The starting design is a helical minibinder of 94 residues. It lays its first helix across the helical face of its target, a plasmid stabilization protein from Hyphomicrobiales.

Target sequence: MAAVVYSKRARADMLDLWLWIAEKNGPPIADTVIDRIEQRISSLERHPQMGPKRPDIARGARILVIERWLVLYTCDSDDVRIVRVIDGASDLRDIGWEE

Starting design: MSSEAEEREEAIRFIIRLIRRYLRYSPDGDDDDARELLEALEEALAADRASGTPVDISQLSSSVRRKFRKFARRLARRLQHKARKIFKKALKAA

Structure prediction before any mutation:
């Protein structure tokens, strides 16, 4: 099984997303949504290449679509690195990679 | 339980969930002030359930209240910046 690691930026993305949902819908709904996203991300342990490649975004980039959210990640050997977790309506040209 | 007491309890539960998420996603996973604050709030809430008395942050120690204010300021500043950035991006896309 692959190891899944979140980058610093991806951890910030997850916290920001939780706060955004919690402000709009309340903390219990935010917990439910974030737990669901984490569960889908954890499936990359068994299927690290399930997200299609996106070399147009960055070398080695892959995207996993979870409901209306996008998970940008790389997969090298058995290492899965979550780079970003963003709103699907975001402009991908504005997304920072590896910073 | 009064309406004010219900609102205070809900605010404390919100903060507890926020601190748990913050600690889960902290880069080092180590923030002693945040952990102490979380423990103090959880203890206060548990005592409230046992006694039926609403928990009140003002009744916590001065050290805990100081950590609470410090934590709240840290997150409020970060949240404001993110909101502004998202707003600017939306304006450019329009």
């Amino acid at each position: 099984m692959a190891a899944v690691v979140y980058s610093k930026r991806a951890r910030a993305d997850m916290l920001d997303l939780w706060l955004w949902i919690a402000e709009k819908n309340g903390p219990p709904i935010a917990d439910t949504v974030i737990d669901r996203i984490e569960q889908r991300i954890s499936s990359l342990e068994r299927h690290p290449q399930m997200g299609p490649k996106r070399p147009d975004i960055a070398r080695g980039a892959r995207i996993l679509v979870i409901e209306r959210w996008l998970v940008l990640y790389t997969c090298d050997s058995d290492d899965v690195r979550i780079v970003r977790v963003i709103d699907g309506a975001s402009d991908l040209r504005d997304i920072g990679w590896e910073e | 339980m009064s309406s004010e007491a219900e609102e205070r309890e809900e605010a404390i539960r919100f903060i507890i969930r926020l601190i748990r998420r913050y600690l889960r996603y902290s880069p080092d996973g180590d923030d002693d002030d945040a952990r102490e604050l979380l423990e103090a709030l959880e203890e206060a809430l548990a005592a409230d359930r046992a006694s039926g008395t609403p928990v009140d942050i003002s009744q916590l120690s001065s050290s805990v209240r100081r950590k609470f204010r410090k934590f709240a300021r840290r997150l409020a500043r970060r949240l404001q910046h993110k909101a502004r950035k998202i707003f600017k991006k939306a304006l450019k896309a329009a």

On that helix, the binder's Phe14, Leu18, Tyr22 and Tyr25 cover a largely hydrophobic strip of the target that includes Leu15, Trp18, Leu19 and Pro27. Its Arg17, Arg21 and Arg24 form salt bridges along the target's acidic Asp31, Asp35 and Glu38. Farther along the binder, Arg78 pairs with target Asp16 and Leu79 rests on target Leu19.

Every structure and every effect on binding described here comes from computation, with no experiment behind it. Each round mutates the best design so far, the parent sequence, and is compared with it.

What does Arg21→Trp/Tyr25→Glu do to the first helix?

Prediction: The variant is a much poorer predicted binder, with no reliable placement on the target. In the parent, Arg21 lies against target Trp18 and Ile34 while pairing with Asp31, Asp35 and Glu38, and Tyr25 hydrogen-bonds to that same Glu38. Removing a positive charge and adding a negative one probably suits this acidic patch badly.

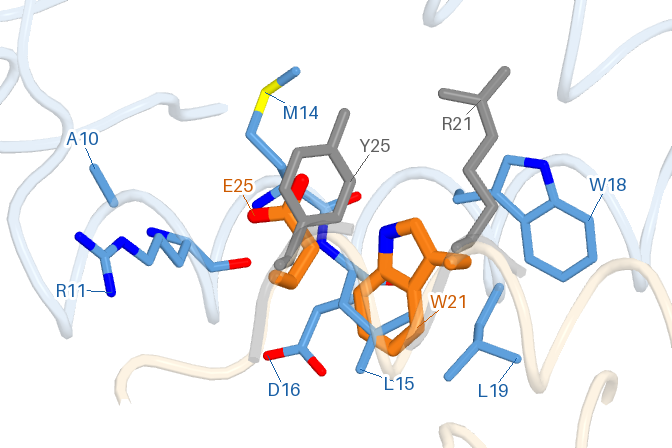
Arg21→Trp/Tyr25→Glu laid onto the parent's pose near target Met14, Leu15 and Trp18, with old side chains gray, new ones orange and target residues blue. In every panel, a dashed line is a polar contact in that particular model; the text follows the consensus of the predictions, so the two can differ.

How does Tyr25→Asn/Lys82→Ser fare?

Prediction: Predicted binding is essentially unchanged, and the parent stays. Asn25 gives up the ring's contacts with target Met14 and Leu15, but touches Tyr6 and Arg11 and keeps the hydrogen bond to Glu38, which may be why the smaller residue suffices. In the binder's fourth helix, Lys82 has no lasting contact, and Ser82 only grazes target Glu23.

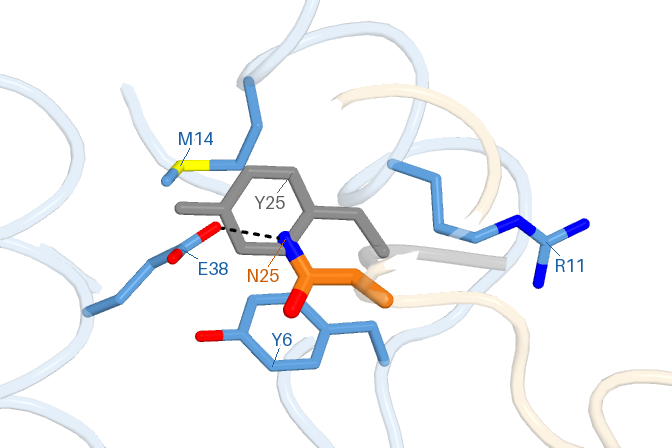
Tyr25→Asn among target Tyr6, Arg11, Met14 and Glu38, with the parent laid onto the new pose.

What happens with Phe14→His/Lys89→Arg?

Prediction: The pair is predicted to weaken binding, and the pose becomes uncertain. The parent's Phe14 rests on target Ala22 and Pro27, a nonpolar spot less suited to histidine's polar ring. Lys89 has no steady partner, so position 14 is the likelier cause.

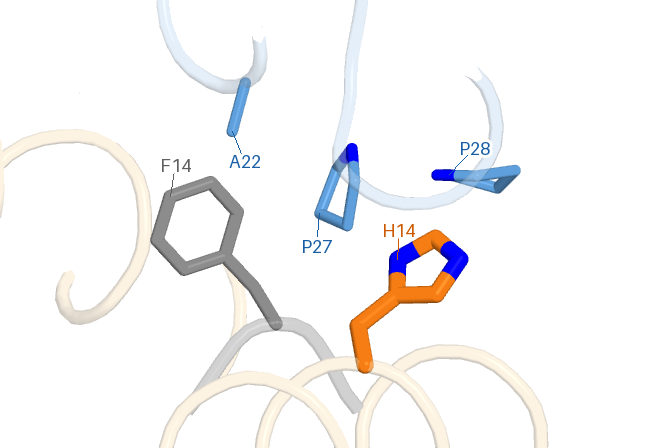
Phe14→His beside target Ala22, Pro27 and Pro28.

What about the charge reversals Arg21→Glu/Lys82→Glu?

Prediction: This is a poorer predicted binder, without a dependable pose. Lys82 sits outside the parent's interface, whereas Arg21 is ringed by the target's Asp31, Asp35 and Glu38. A glutamate there would be expected to turn attraction into repulsion.

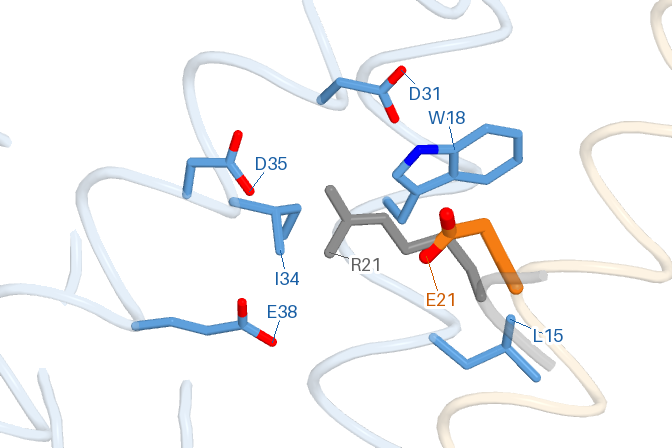
Arg21→Glu near target Trp18, Asp31, Asp35 and Glu38.

Where does Arg21→Leu/Tyr25→His lead?

Prediction: It is predicted to weaken binding, and no trustworthy complex emerges. Leucine could imitate the greasy stem of Arg21 against target Trp18 and Ile34, but offers no salt bridges, while histidine shortens the reach of Tyr25. Aromatic, acidic and aliphatic replacements for Arg21 have now all lost ground, suggesting its charge matters, though each came with a second mutation.

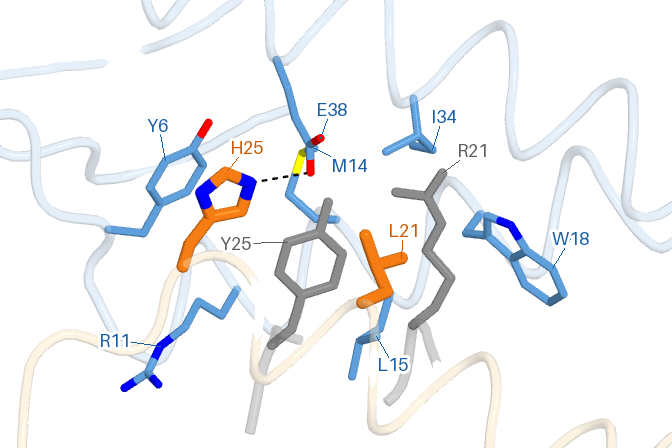
Arg21→Leu/Tyr25→His near target Leu15, Trp18, Ile34 and Glu38.

What does His81→Pro/Ala83→Asn do in the fourth helix?

Prediction: The variant is a much better predicted binder and becomes the parent sequence. Neither original residue holds the target. Asn83 now hydrogen-bonds to target Asp16, backbone included, and leans on Leu19. Its binder neighbours join in: the Gln80 backbone bonds to target Asp16, Lys82 meets Trp20, and Ile86 meets Leu19. Pro81 makes no steady contact but may help shape the start of the helix, so the credit cannot be divided.

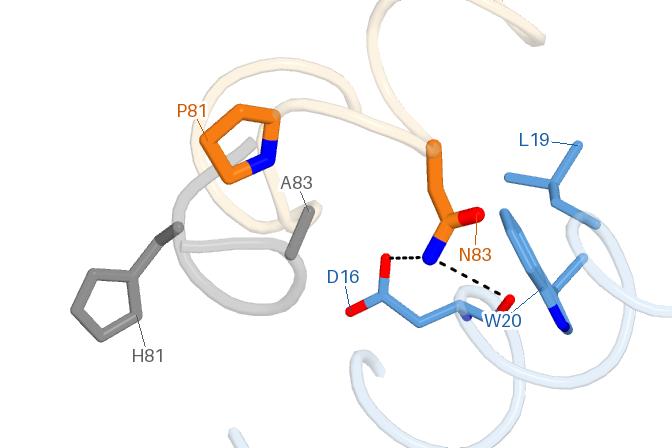
His81→Pro/Ala83→Asn by target Asp16, Leu19 and Trp20, with the earlier binder laid onto the new pose.

How does this parent respond to Arg78→Ala/Phe87→His?

Prediction: The pair is predicted to weaken binding sharply. Arg78, on the third helix, now lies against target Lys8, and Phe87 just brushes target Leu19; neither replacement keeps a steady contact. The binder's Lys82 also leaves target Trp20, and its Asn83 and Ile86 leave Leu19, suggesting that the fourth helix loosens.

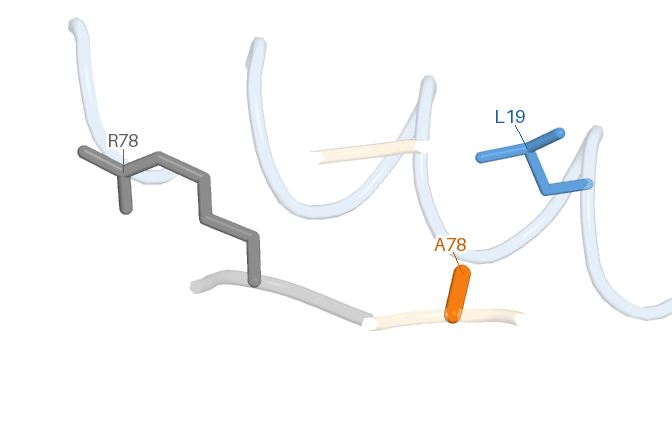
Arg78→Ala with target Leu19 drawn and the parent laid onto the new pose.

What comes of Arg24→Tyr/Asn83→Leu?

Prediction: The result is a poorer predicted binder. Tyr24 hydrogen-bonds to target Glu38 but cannot replace the salt bridges from Arg24 to Asp35 and Glu38. Leu83 sits against target Leu19 and Glu23, without asparagine's hydrogen bonds to Asp16. The binder's Arg78 picks up a salt bridge to Asp16, apparently too little to compensate.

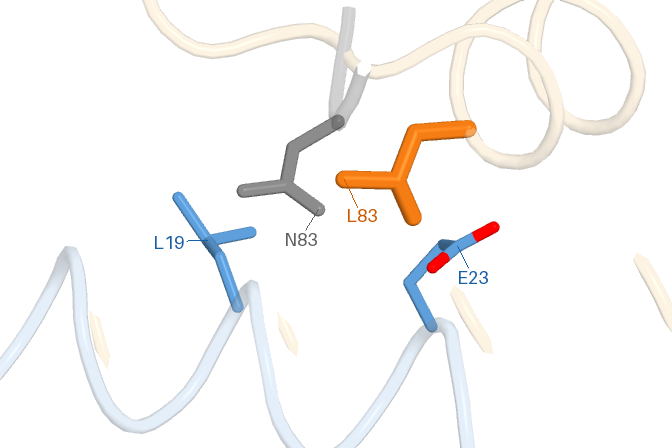
Asn83→Leu beside target Leu19 and Glu23, with the parent laid onto the new pose.

What is the effect of Leu18→Arg/Arg78→Leu?

Prediction: Modelled binding is far weaker, and the binder's position cannot be pinned down. The parent's Leu18 nestles among target Leu15, Trp18 and Leu19, where burying a charge should be costly. That seems the likelier problem, though replacing Arg78 next to target Lys8 may contribute.

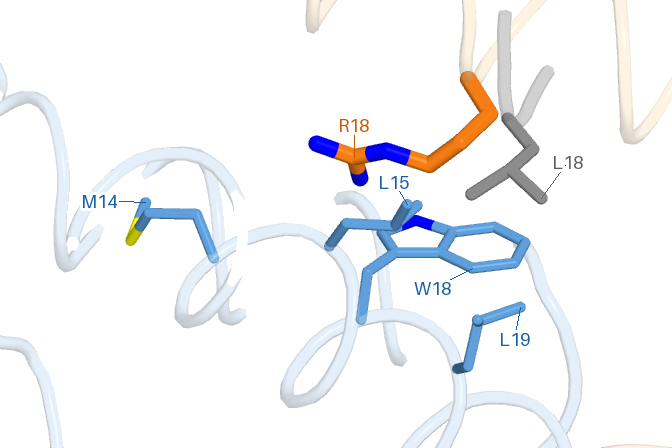
Leu18→Arg among target Met14, Leu15, Trp18 and Leu19.

And the charge reversals Arg13→Glu/Arg78→Glu?

Prediction: They are predicted to strengthen binding greatly, and both pass into the parent sequence. Where Arg78 lay against the like-charged Lys8 of the target, Glu78 forms a salt bridge with target Arg11. The binder's Tyr22 also settles against Arg11, and its Tyr25 against Leu15. Position 13 has no steady contact before or after, so charge matching at 78 is the more plausible explanation.

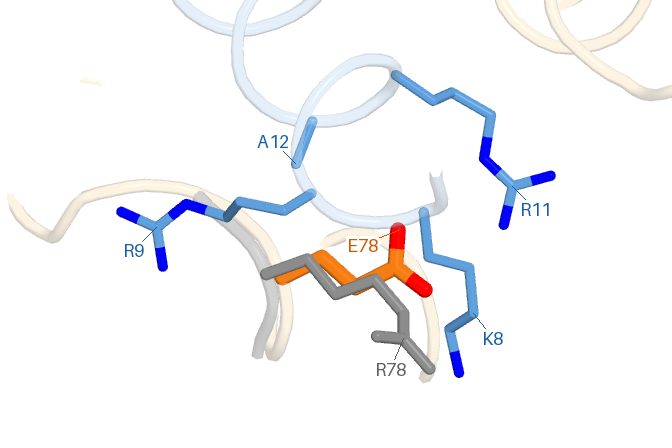
Arg78→Glu near target Lys8, Arg9, Arg11 and Ala12.

What follows from Tyr25→Ala/Glu78→Arg?

Prediction: This is a far poorer predicted binder. Ala25 touches only target Arg11, giving up Tyr6, Met14, Leu15 and the Glu38 hydrogen bond that asparagine was able to keep. Arg78 trades the salt bridge for a positive charge close to Arg11, and the binder's Tyr22 and Ser26 lose contacts with that residue too. Both mutations probably cost something.

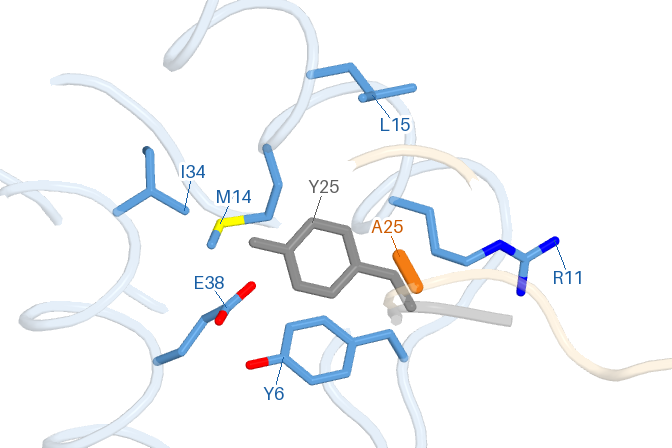
Tyr25→Ala near target Tyr6, Arg11, Met14, Leu15 and Glu38.

How does Glu78→Asn/Gln80→Tyr compare?

Prediction: It is predicted to weaken binding substantially. Neutral Asn78 loses the salt bridge to target Arg11 and merely skims Leu19. In the adjoining loop, Tyr80 reaches target Leu19, Trp20 and Glu23, but the backbone hydrogen bond from Gln80 to Asp16 is gone. The binder's Leu18 and Tyr22 also leave target Leu15, so the new aromatic contacts may come at the expense of the central fit.

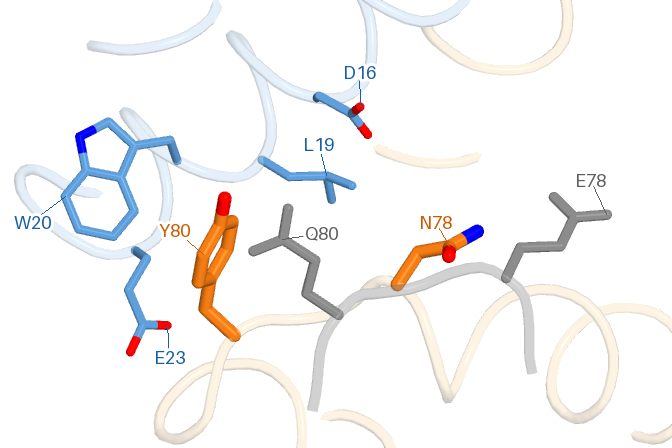
Glu78→Asn/Gln80→Tyr near target Asp16, Leu19, Trp20 and Glu23, with the parent laid onto the new pose.

What does Arg17→Phe/Ile86→Leu change?

Prediction: The variant is a much poorer predicted binder. Phe17 lies on target Trp18 and Pro27 as arginine does, but cannot pair with Asp31. Leu86 keeps isoleucine's contacts with target Leu19 and Glu23. With most packing preserved, the missing salt bridge is the leading suspect.

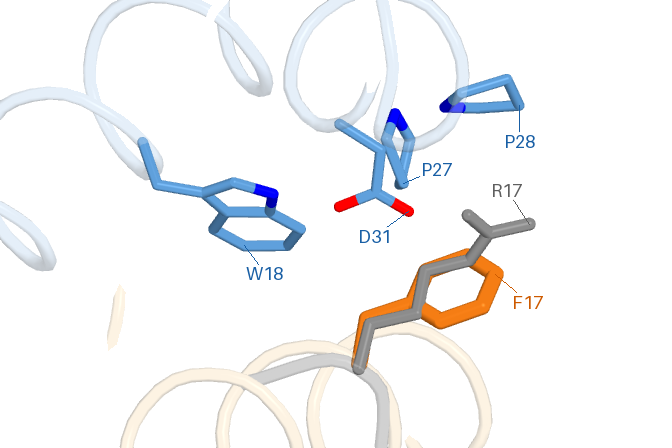
Arg17→Phe beside target Trp18, Pro27, Pro28 and Asp31.

What happens with Phe14→Ser/Ile86→Tyr?

Prediction: Computed binding drops steeply. The parent's Phe14 spans target Trp18, Leu19, Ala22 and Pro27, while little Ser14 reaches only Trp18. Tyr86 keeps the same target partners as Ile86, Leu19 and Glu23. Alongside the histidine result, this suggests that position 14 needs a large nonpolar side chain.

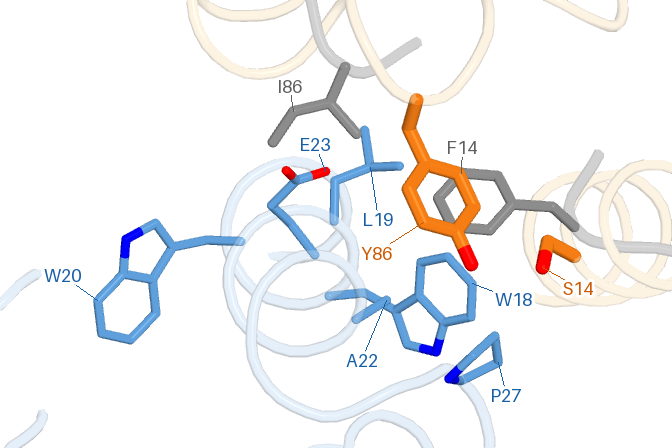
Phe14→Ser/Ile86→Tyr near target Trp18, Leu19, Ala22, Glu23 and Pro27.

What about Tyr22→Ser/Leu79→Phe?

Prediction: The pair makes a far poorer predicted binder. Ser22 still touches target Leu15 but loses tyrosine's packing and hydrogen bond with Arg11. Phe79 meets target Leu15, Asp16 and Leu19, as leucine does. Meanwhile the binder's Leu18 loses both target leucines, and its Glu78 loses Arg11. The shorter residue at 22, the bulkier one at 79, or both may unsettle the fit.

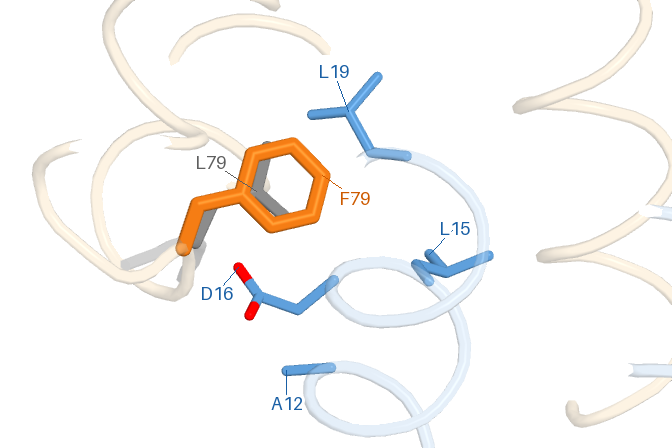
Leu79→Phe against target Ala12, Leu15, Asp16 and Leu19.

How does Leu18→Ile/Lys82→Leu turn out?

Prediction: Predicted binding stays about level, and the parent is kept. Ile18 holds on to target Trp18 and Leu19 while letting go of Leu15, and Leu82 only brushes the target Trp20 that lysine lies against. Position 18 seems to accept a similar hydrophobic shape, and position 82 appears undemanding.

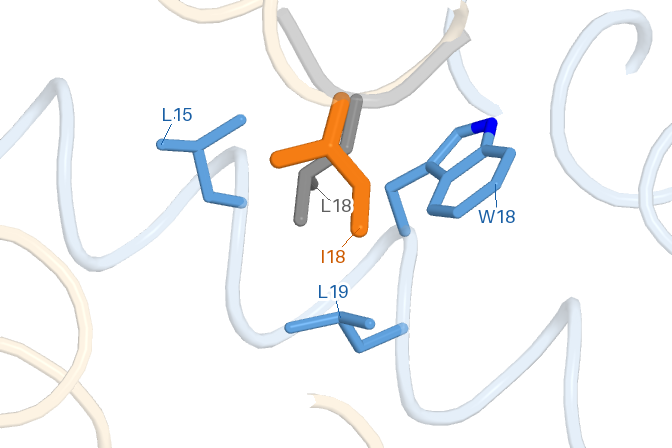
Leu18→Ile among target Leu15, Trp18 and Leu19.

What does Arg17→Ile/Leu79→Lys do?

Prediction: It is predicted to weaken binding severely, leaving the pose unresolved. Isoleucine cannot make the salt bridge from Arg17 to target Asp31. Lysine at 79 might seem a partner for target Asp16, but it puts a charge where leucine covers Leu15 and Leu19. Either change could be responsible.

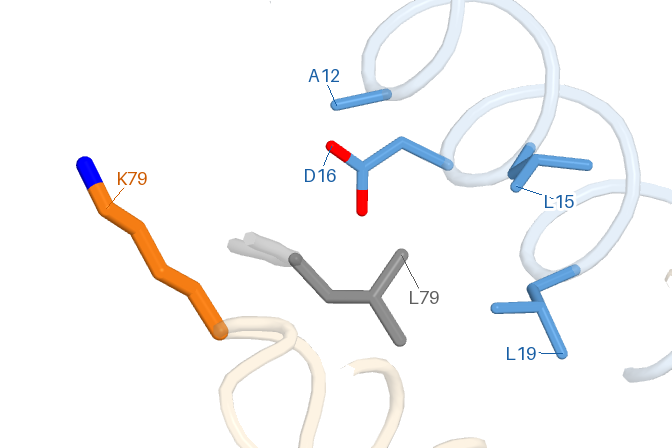
Arg17→Ile/Leu79→Lys laid onto the parent's pose, with target Ala12, Leu15, Asp16 and Leu19 drawn.

The best design overall carries Arg13→Glu/Arg78→Glu/His81→Pro/Ala83→Asn. It is a much better predicted binder than the starting design, and its interface is modelled with confidence.

Final design: MSSEAEEREEAIEFIIRLIRRYLRYSPDGDDDDARELLEALEEALAADRASGTPVDISQLSSSVRRKFRKFARRLARELQPKNRKIFKKALKAA

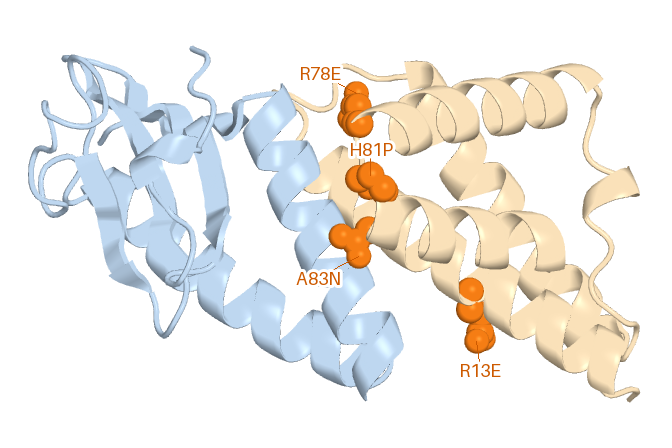
The whole final complex, with the target pale blue, the binder pale orange and side chains that differ from the start as orange spheres.

For this target, the predictions favor a hydrophobic centre flanked by matched charges, although the paired mutations make each position's role an inference. The centre wants a large nonpolar ring at binder position 14, leucine or isoleucine at 18 and leucine at 79, together covering target Leu15, Trp18, Leu19 and Pro27. On one flank, binder arginines at 17, 21 and 24 answer the target's Asp31, Asp35 and Glu38, while tyrosine or asparagine at 25 hydrogen-bonds to Glu38. On the other, target Arg11 is best met by the binder's Glu78 and Tyr22. The binder's Asn83, introduced with Pro81, and its Gln80 backbone hold target Asp16, helping to seat the fourth helix against Leu19.

The predictions argue against putting charged or small polar residues in the hydrophobic centre, replacing the arginines that face the acidic patch, placing a positive charge beside target Arg11, or trading the hydrogen bonds to target Asp16 for bulk.